Engineer: Which surface of the target does the binder cover?

Analyst: It covers one face of the C-terminal helix of a Fic family protein from Bacteroidales, along with a neighbouring strand and loop.

The target sequence is: MKLILAIGVVEMSVKEMLTALELKERKSFISLYLNPAINEGYVSMLYSDSPRHPHQKYLLTIKGLAVYNEFKEMEK

The starting minibinder, 71 residues long, is: SLSLEEKKERSIKFVKKYAEKQGAEFVRQILKAVTGERPDDPDAALENFSDSEWEKLYDDVKLFEDVVKNQ

Backbone model:
């Protein structure tokens, strides 16, 4: 939920996502928020062929963008 | 079974709708999912779409709309 709003229409590293969400615990963020969002199809890796890419970023899928749209409609 | 022309028409309407609702950056990110590249100018990018890119965009439009309808 908050993760989708944090990413929005940009591509973010894990560090950038942690900063945007005001979180410090990298391991728990990955296991509790990032991985579930990827597994459910809301978030994907920019470099999907290289999961351990040294400059990996994450972005919303089409499904994630649709949910993002719904959240933005609630803000108006 | 929609024709390719119908898929293009619906996809163009979708892009115009969401450019107005959410802005150009939102649409640029949608088009990145189709081509792999984030276009500087969405309209120019669409003019250069292949038939397969139109099919892929339409599939994504359908997925997007299904998610929105399921709320």
């Amino acid at each position: 939920m908050k993760l989708i709003l944090a990413i929005g229409v940009v591509e973010m590293s894990v560090k950038e996502m942690l900063t945007a969400l005001e979180l410090k615990e990298r391991k728990s963020f990955i296991s509790l928020y990032l991985n579930p969002a990827i597994n459910e199809g809301y978030v994907s890796m920019l470099y999907s062929d290289s999961p351990r890419h040294p400059h990996q970023k994450y972005l919303l899928t089409i499904k994630g963008l649709a949910v993002y749209n719904e959240f933005k409609e609630m803000e108006k | 079974s929609l024709s390719l022309e119908e898929k293009k028409e619906r996809s163009i309407k979708f892009v115009k709708k969401y450019a107005e609702k959410q802005g150009a950056e939102f649409v640029r990110q949608i088009l990145k999912a189709v081509t792999g590249e984030r276009p500087d100018d969405p309209d120019a990018a669409l003019e250069n779409f292949s038939d397969s890119e139109w099919e892929k965009l339409y599939d994504d439009v359908k997925l997007f709309e299904d998610v929105v309808k399921n709320q």

All structures and binding effects here are computed, not measured. Binder helices 1, 2 and 4 meet a nonpolar patch formed by target V9, I62, L65 and A66, bordered by the acidic E11, E70 and E73. Each mutant is compared with its parent, the best design so far.

Engineer: What does the binder replacement L63->I do to binding?

Analyst: It enhances predicted binding, and this mutant becomes the parent. In helix 4, leucine has no steady target contact, whereas isoleucine rests against target I62. Its branch near the backbone probably brings nonpolar surface within reach, although binder A33 loses its own contact with that residue.

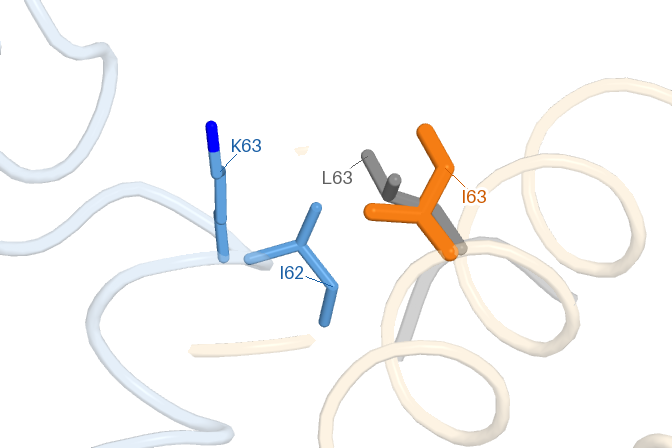
L63->I beside target I62 and K63, with the old side chain gray, the new one orange and target residues blue. Dashes in these pictures mark polar contacts in a single prediction; only those that persist from model to model count as bonds in the text.

Engineer: Is F64->A worse at binding than the parent?

Analyst: Yes, it is predicted to be far worse. From helix 4, the phenylalanine spans target I62, L65, A66 and N69. With alanine, the binder cannot be placed reliably, which suggests that the ring anchors the interface.

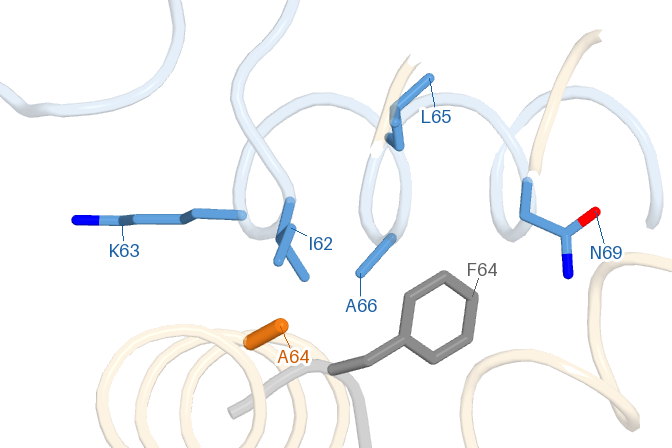
F64->A beside target I62, L65, A66 and N69.

Engineer: A colleague thinks A33->L binds more poorly than the parent. Is that so?

Analyst: No, it is predicted to bind more strongly, and it is carried forward. Alanine in helix 2 makes no lasting contact, while leucine reaches target T61 and I62, plausibly filling spare room. Binder Q29 also moves its hydrogen bond from target E11 to the target L60 backbone, and binder Y18 leaves target N69.

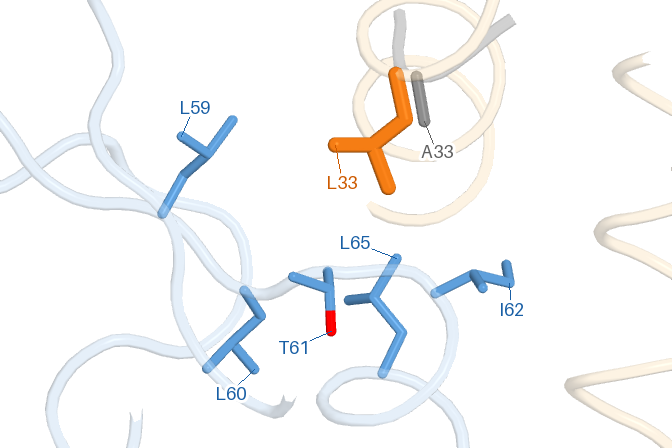
A33->L beside target L60, T61 and I62.

Engineer: Would R38->H make the binder better?

Analyst: Probably not; modelled binding looks unchanged, so the parent stays. This loop arginine forms a salt bridge with target E11, which histidine only grazes. New hydrogen bonds from binder Q22 and Q29 to target E73 and E11 may offset the losses.

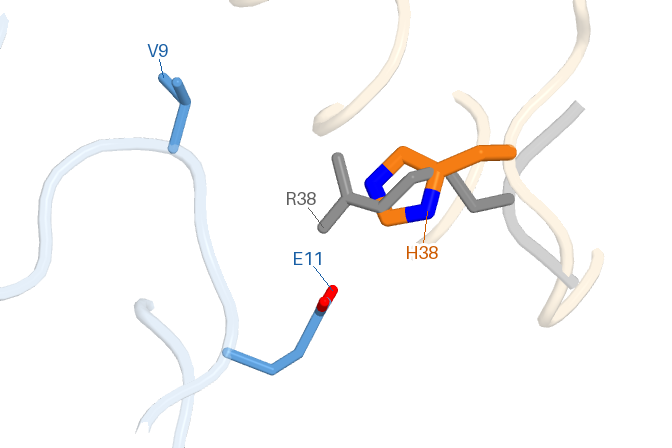
R38->H beside target V9 and E11.

Engineer: Is complex formation favoured or disfavoured by R38->I?

Analyst: Disfavoured, in the prediction. Isoleucine gives up the salt bridge to target E11 and finds nothing steady in return. Since histidine is tolerated without that bridge, the likelier problem is a wholly nonpolar side chain at this polar edge.

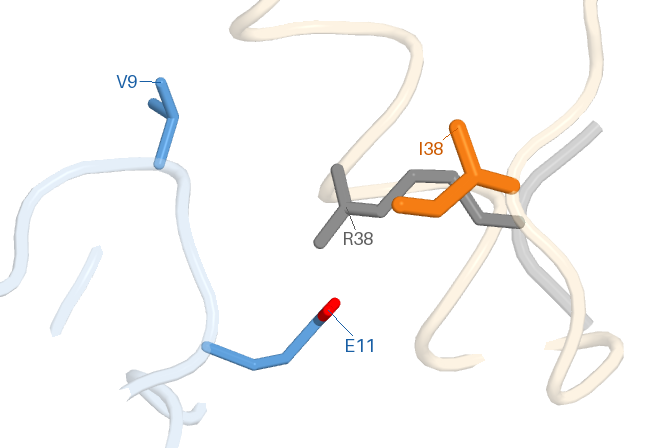
R38->I beside target V9 and E11.

Engineer: Summarise the effect of Q22->E.

Analyst: Predicted binding is reduced. Glutamine in helix 1 hydrogen-bonds to target N69. Glutamate instead forms a salt bridge with target K72, but lies close to target E73. Repulsion and the lost hydrogen bond probably outweigh the new pairing.

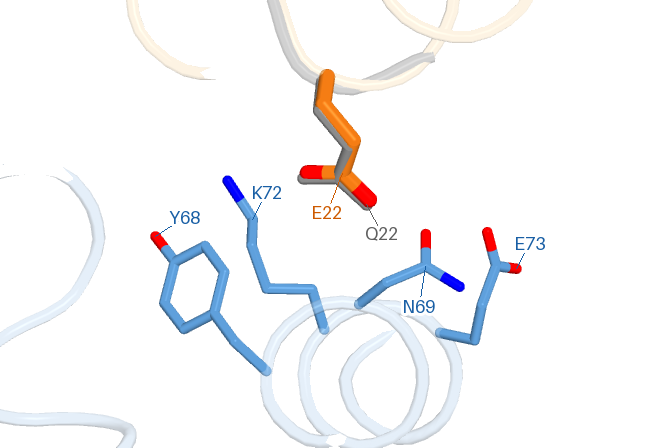
Q22->E beside target N69, K72 and E73.

Engineer: Does K32->W bind less well than the parent?

Analyst: Yes, computed binding is weaker. Lysine in helix 2 pairs with target E11 and leans on target L59. Tryptophan lies against target L46 and L59, but binder E25 loses target V9 and binder Q29 loses its bond to the target backbone. The bulky ring may unsettle its neighbours.

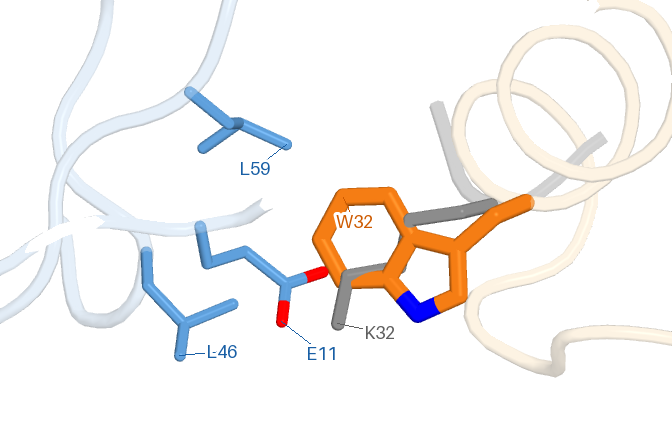
K32->W beside target E11, L46 and L59.

Engineer: My colleague expects Q29->R to weaken binding. Do you agree?

Analyst: No, predicted binding is comparable, and glutamine stays. From helix 2, it touches target V9, L59 and L65 and hydrogen-bonds to the target L60 backbone. Arginine keeps target V9 and L65, bonds to the V9 backbone and adds a salt bridge with target E11, apparently an even trade.

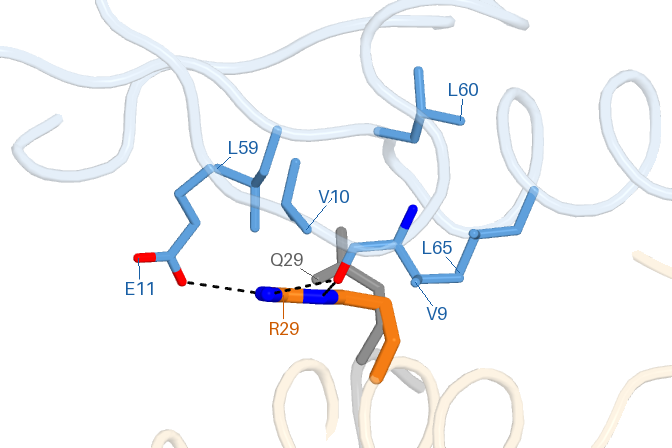
Q29->R beside target V9, E11, L59, L60 and L65.

Engineer: Would I30->M improve the binder?

Analyst: Probably not; the prediction is about the same, so it is not kept. Both side chains reach from helix 2 to target I62, and either seems to supply enough nonpolar surface.

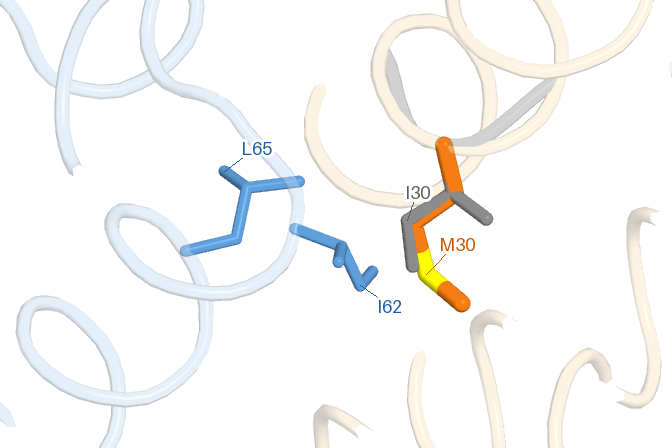
I30->M beside target I62 and L65.

Engineer: Does K21->G favour or disfavour the complex?

Analyst: Neither, as modelled, so lysine remains. Its salt bridge from helix 1 to target E73 disappears, glycine merely brushes target K76, and binder Y18 regains target N69. Peripheral salt bridges often contribute little because water competes for the charges, which may apply here.

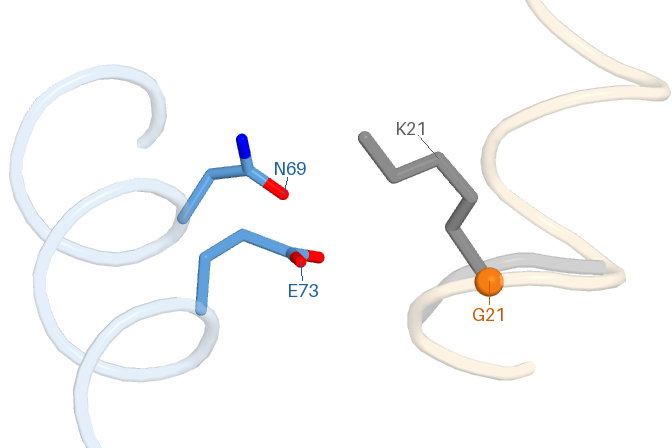
K21->G beside target N69 and E73.

Engineer: What is the consequence of V68->R?

Analyst: Predicted binding is unaltered, and the parent stands. Valine in helix 4 sits against target E70, and arginine turns that contact into a salt bridge. The cost of restraining a long, well-hydrated side chain may cancel the attraction.

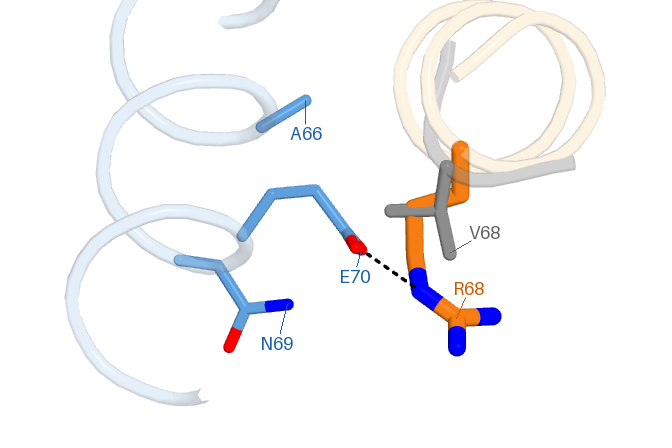
V68->R beside target A66, N69 and E70.

Engineer: Is K32->E worse than the parent?

Analyst: No, they are computed to be comparable, and lysine is retained. Glutamate loses both the bridge to target E11 and the contact with target L59, and puts like charges close together. The contacts do not explain this tolerance, but it suggests that tryptophan's penalty involves more than a missing bridge.

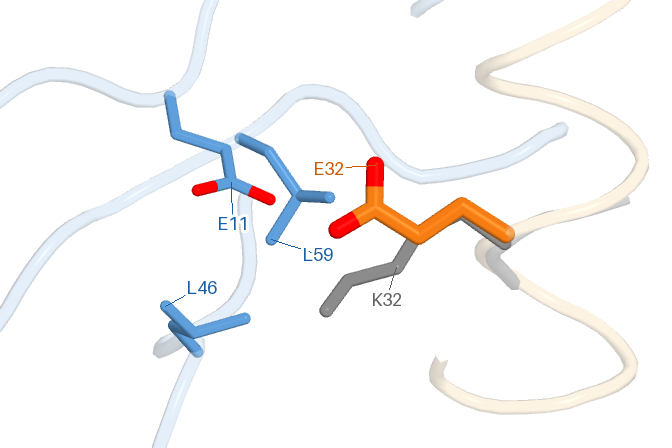
K32->E beside target E11, L46 and L59.

Engineer: Does F64->L bind more poorly, as my colleague supposes?

Analyst: Yes, far more poorly in the prediction. Leucine still meets target I62, L65 and A66 but misses N69. Binder K21 and V68 also lose target E73 and E70, respectively. Being hydrophobic seems insufficient here; the ring's breadth may help seat the binder along the target helix.

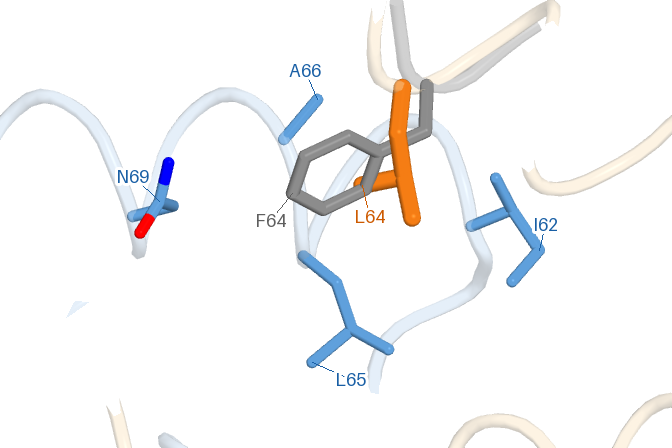
F64->L beside target I62, L65, A66 and N69.

Engineer: Would R38->K make a better binder?

Analyst: Probably, yes; predicted binding improves, and this mutant becomes the parent. Lysine exchanges the salt bridge with target E11 for a hydrogen bond to the target V9 backbone. Binder Y18, Q22 and Q29 gain contacts with target N69, E73 and E11, while binder E25, Q29 and K32 lose those with target V9, L60 and L59. The shorter cation may fit better, though so many shifts leave the cause uncertain.

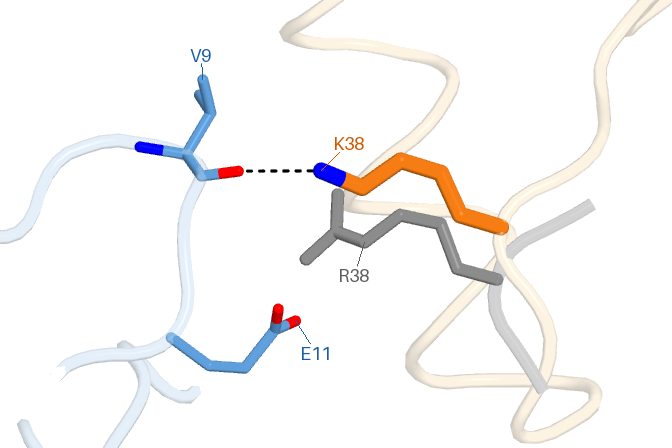
R38->K beside target V9 and E11.

Engineer: Is the complex favoured or disfavoured by K32->Y?

Analyst: It is predicted to be disfavoured. Tyrosine abandons lysine's pairing with target E11 and settles against target L46 and L59, as tryptophan does. With glutamate tolerated, this position appears to prefer flexible, charged side chains over aromatic rings.

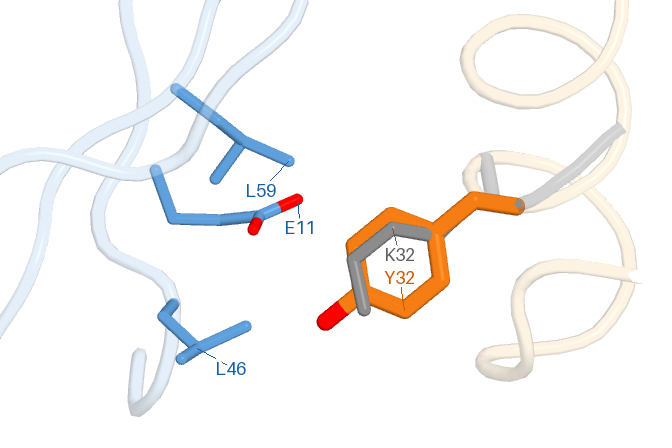
K32->Y beside target E11, L46 and L59.

Engineer: Sum up what F64->I does to binding.

Analyst: It greatly reduces modelled binding. Isoleucine retains target I62 and A66 but loses L65 and N69, and binder V68 parts from target E70. Binder F26 picks up target N69, which apparently cannot make up for the missing ring.

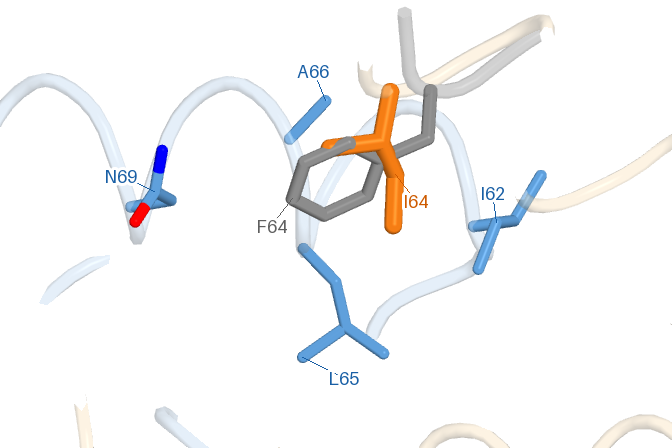
F64->I beside target I62, L65, A66 and N69.

Engineer: Is L33->Y a weaker binder than the parent?

Analyst: Yes, it is expected to be much weaker. Tyrosine keeps leucine's contacts with target T61 and I62, adds L59 and L65, and hydrogen-bonds to the target L60 backbone. However, binder Q29 loses its hydrogen bond to target E11, and binder K32 loses its packing there. The ring may be too large for the space, gaining contacts at its neighbours' expense.

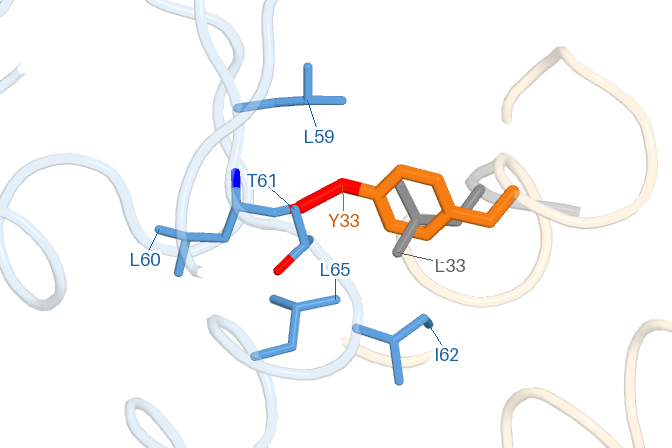
L33->Y beside target L59, L60, T61, I62 and L65.

Engineer: My colleague suspects that I63->V lowers affinity. Does it?

Analyst: No, predicted affinity is comparable, and isoleucine stays. It touches target I62 and K63, while valine keeps only I62. Both branch near the backbone, so that shape, and the contact they share, may be what matters.

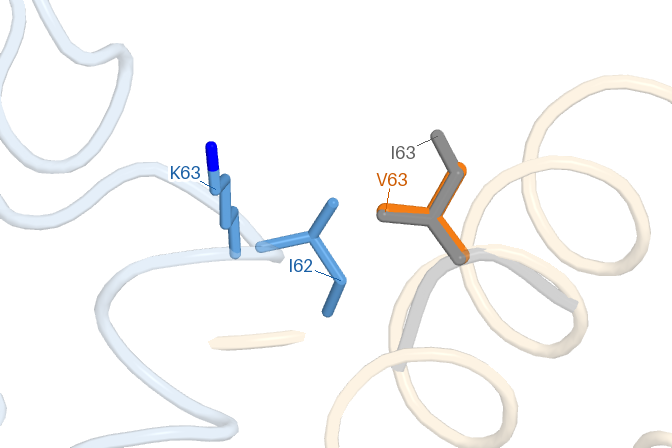
I63->V beside target I62 and K63.

Engineer: Which design is best overall?

Analyst: The mutant carrying A33->L/R38->K/L63->I. It is predicted to bind far better than the starting design, with a confidently modelled interface.

Its sequence is: SLSLEEKKERSIKFVKKYAEKQGAEFVRQILKLVTGEKPDDPDAALENFSDSEWEKLYDDVKIFEDVVKNQ

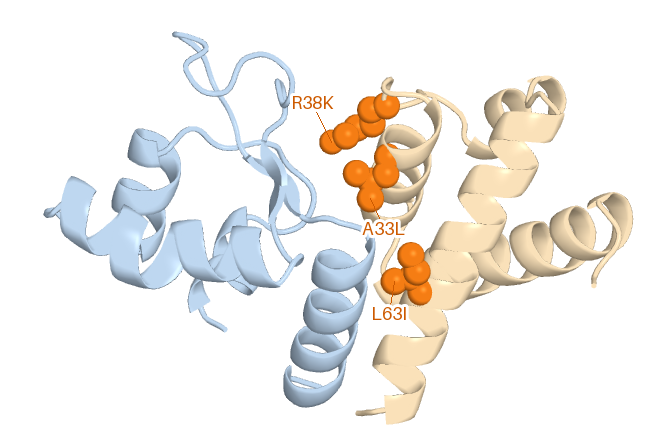
The final complex, with the target pale blue, the binder pale orange and the side chains of A33->L/R38->K/L63->I as orange spheres.

Engineer: What does this target want from a binder?

Analyst: The predictions favour a closely fitted nonpolar cover over target I62, L65 and A66. Binder F64 is central, since alanine, leucine and isoleucine all fall far short. Around it, they favour leucine at binder position 33, isoleucine or valine at 63, and isoleucine or methionine at 30. Binder F26 and V67 extend this cover, though neither is varied.

At the polar border, they favour lysine at binder position 38, near the target V9 backbone, and glutamine at binder position 22, bonding to target N69 and E73. Adding or removing salt bridges at binder positions 21, 29 and 68 makes little computed difference.

The predictions argue against aromatic rings at binder positions 32 and 33, glutamate at 22 and isoleucine at 38. On this surface, a side chain that fits its space and suits its surroundings appears to be worth more than one that simply touches more of the target.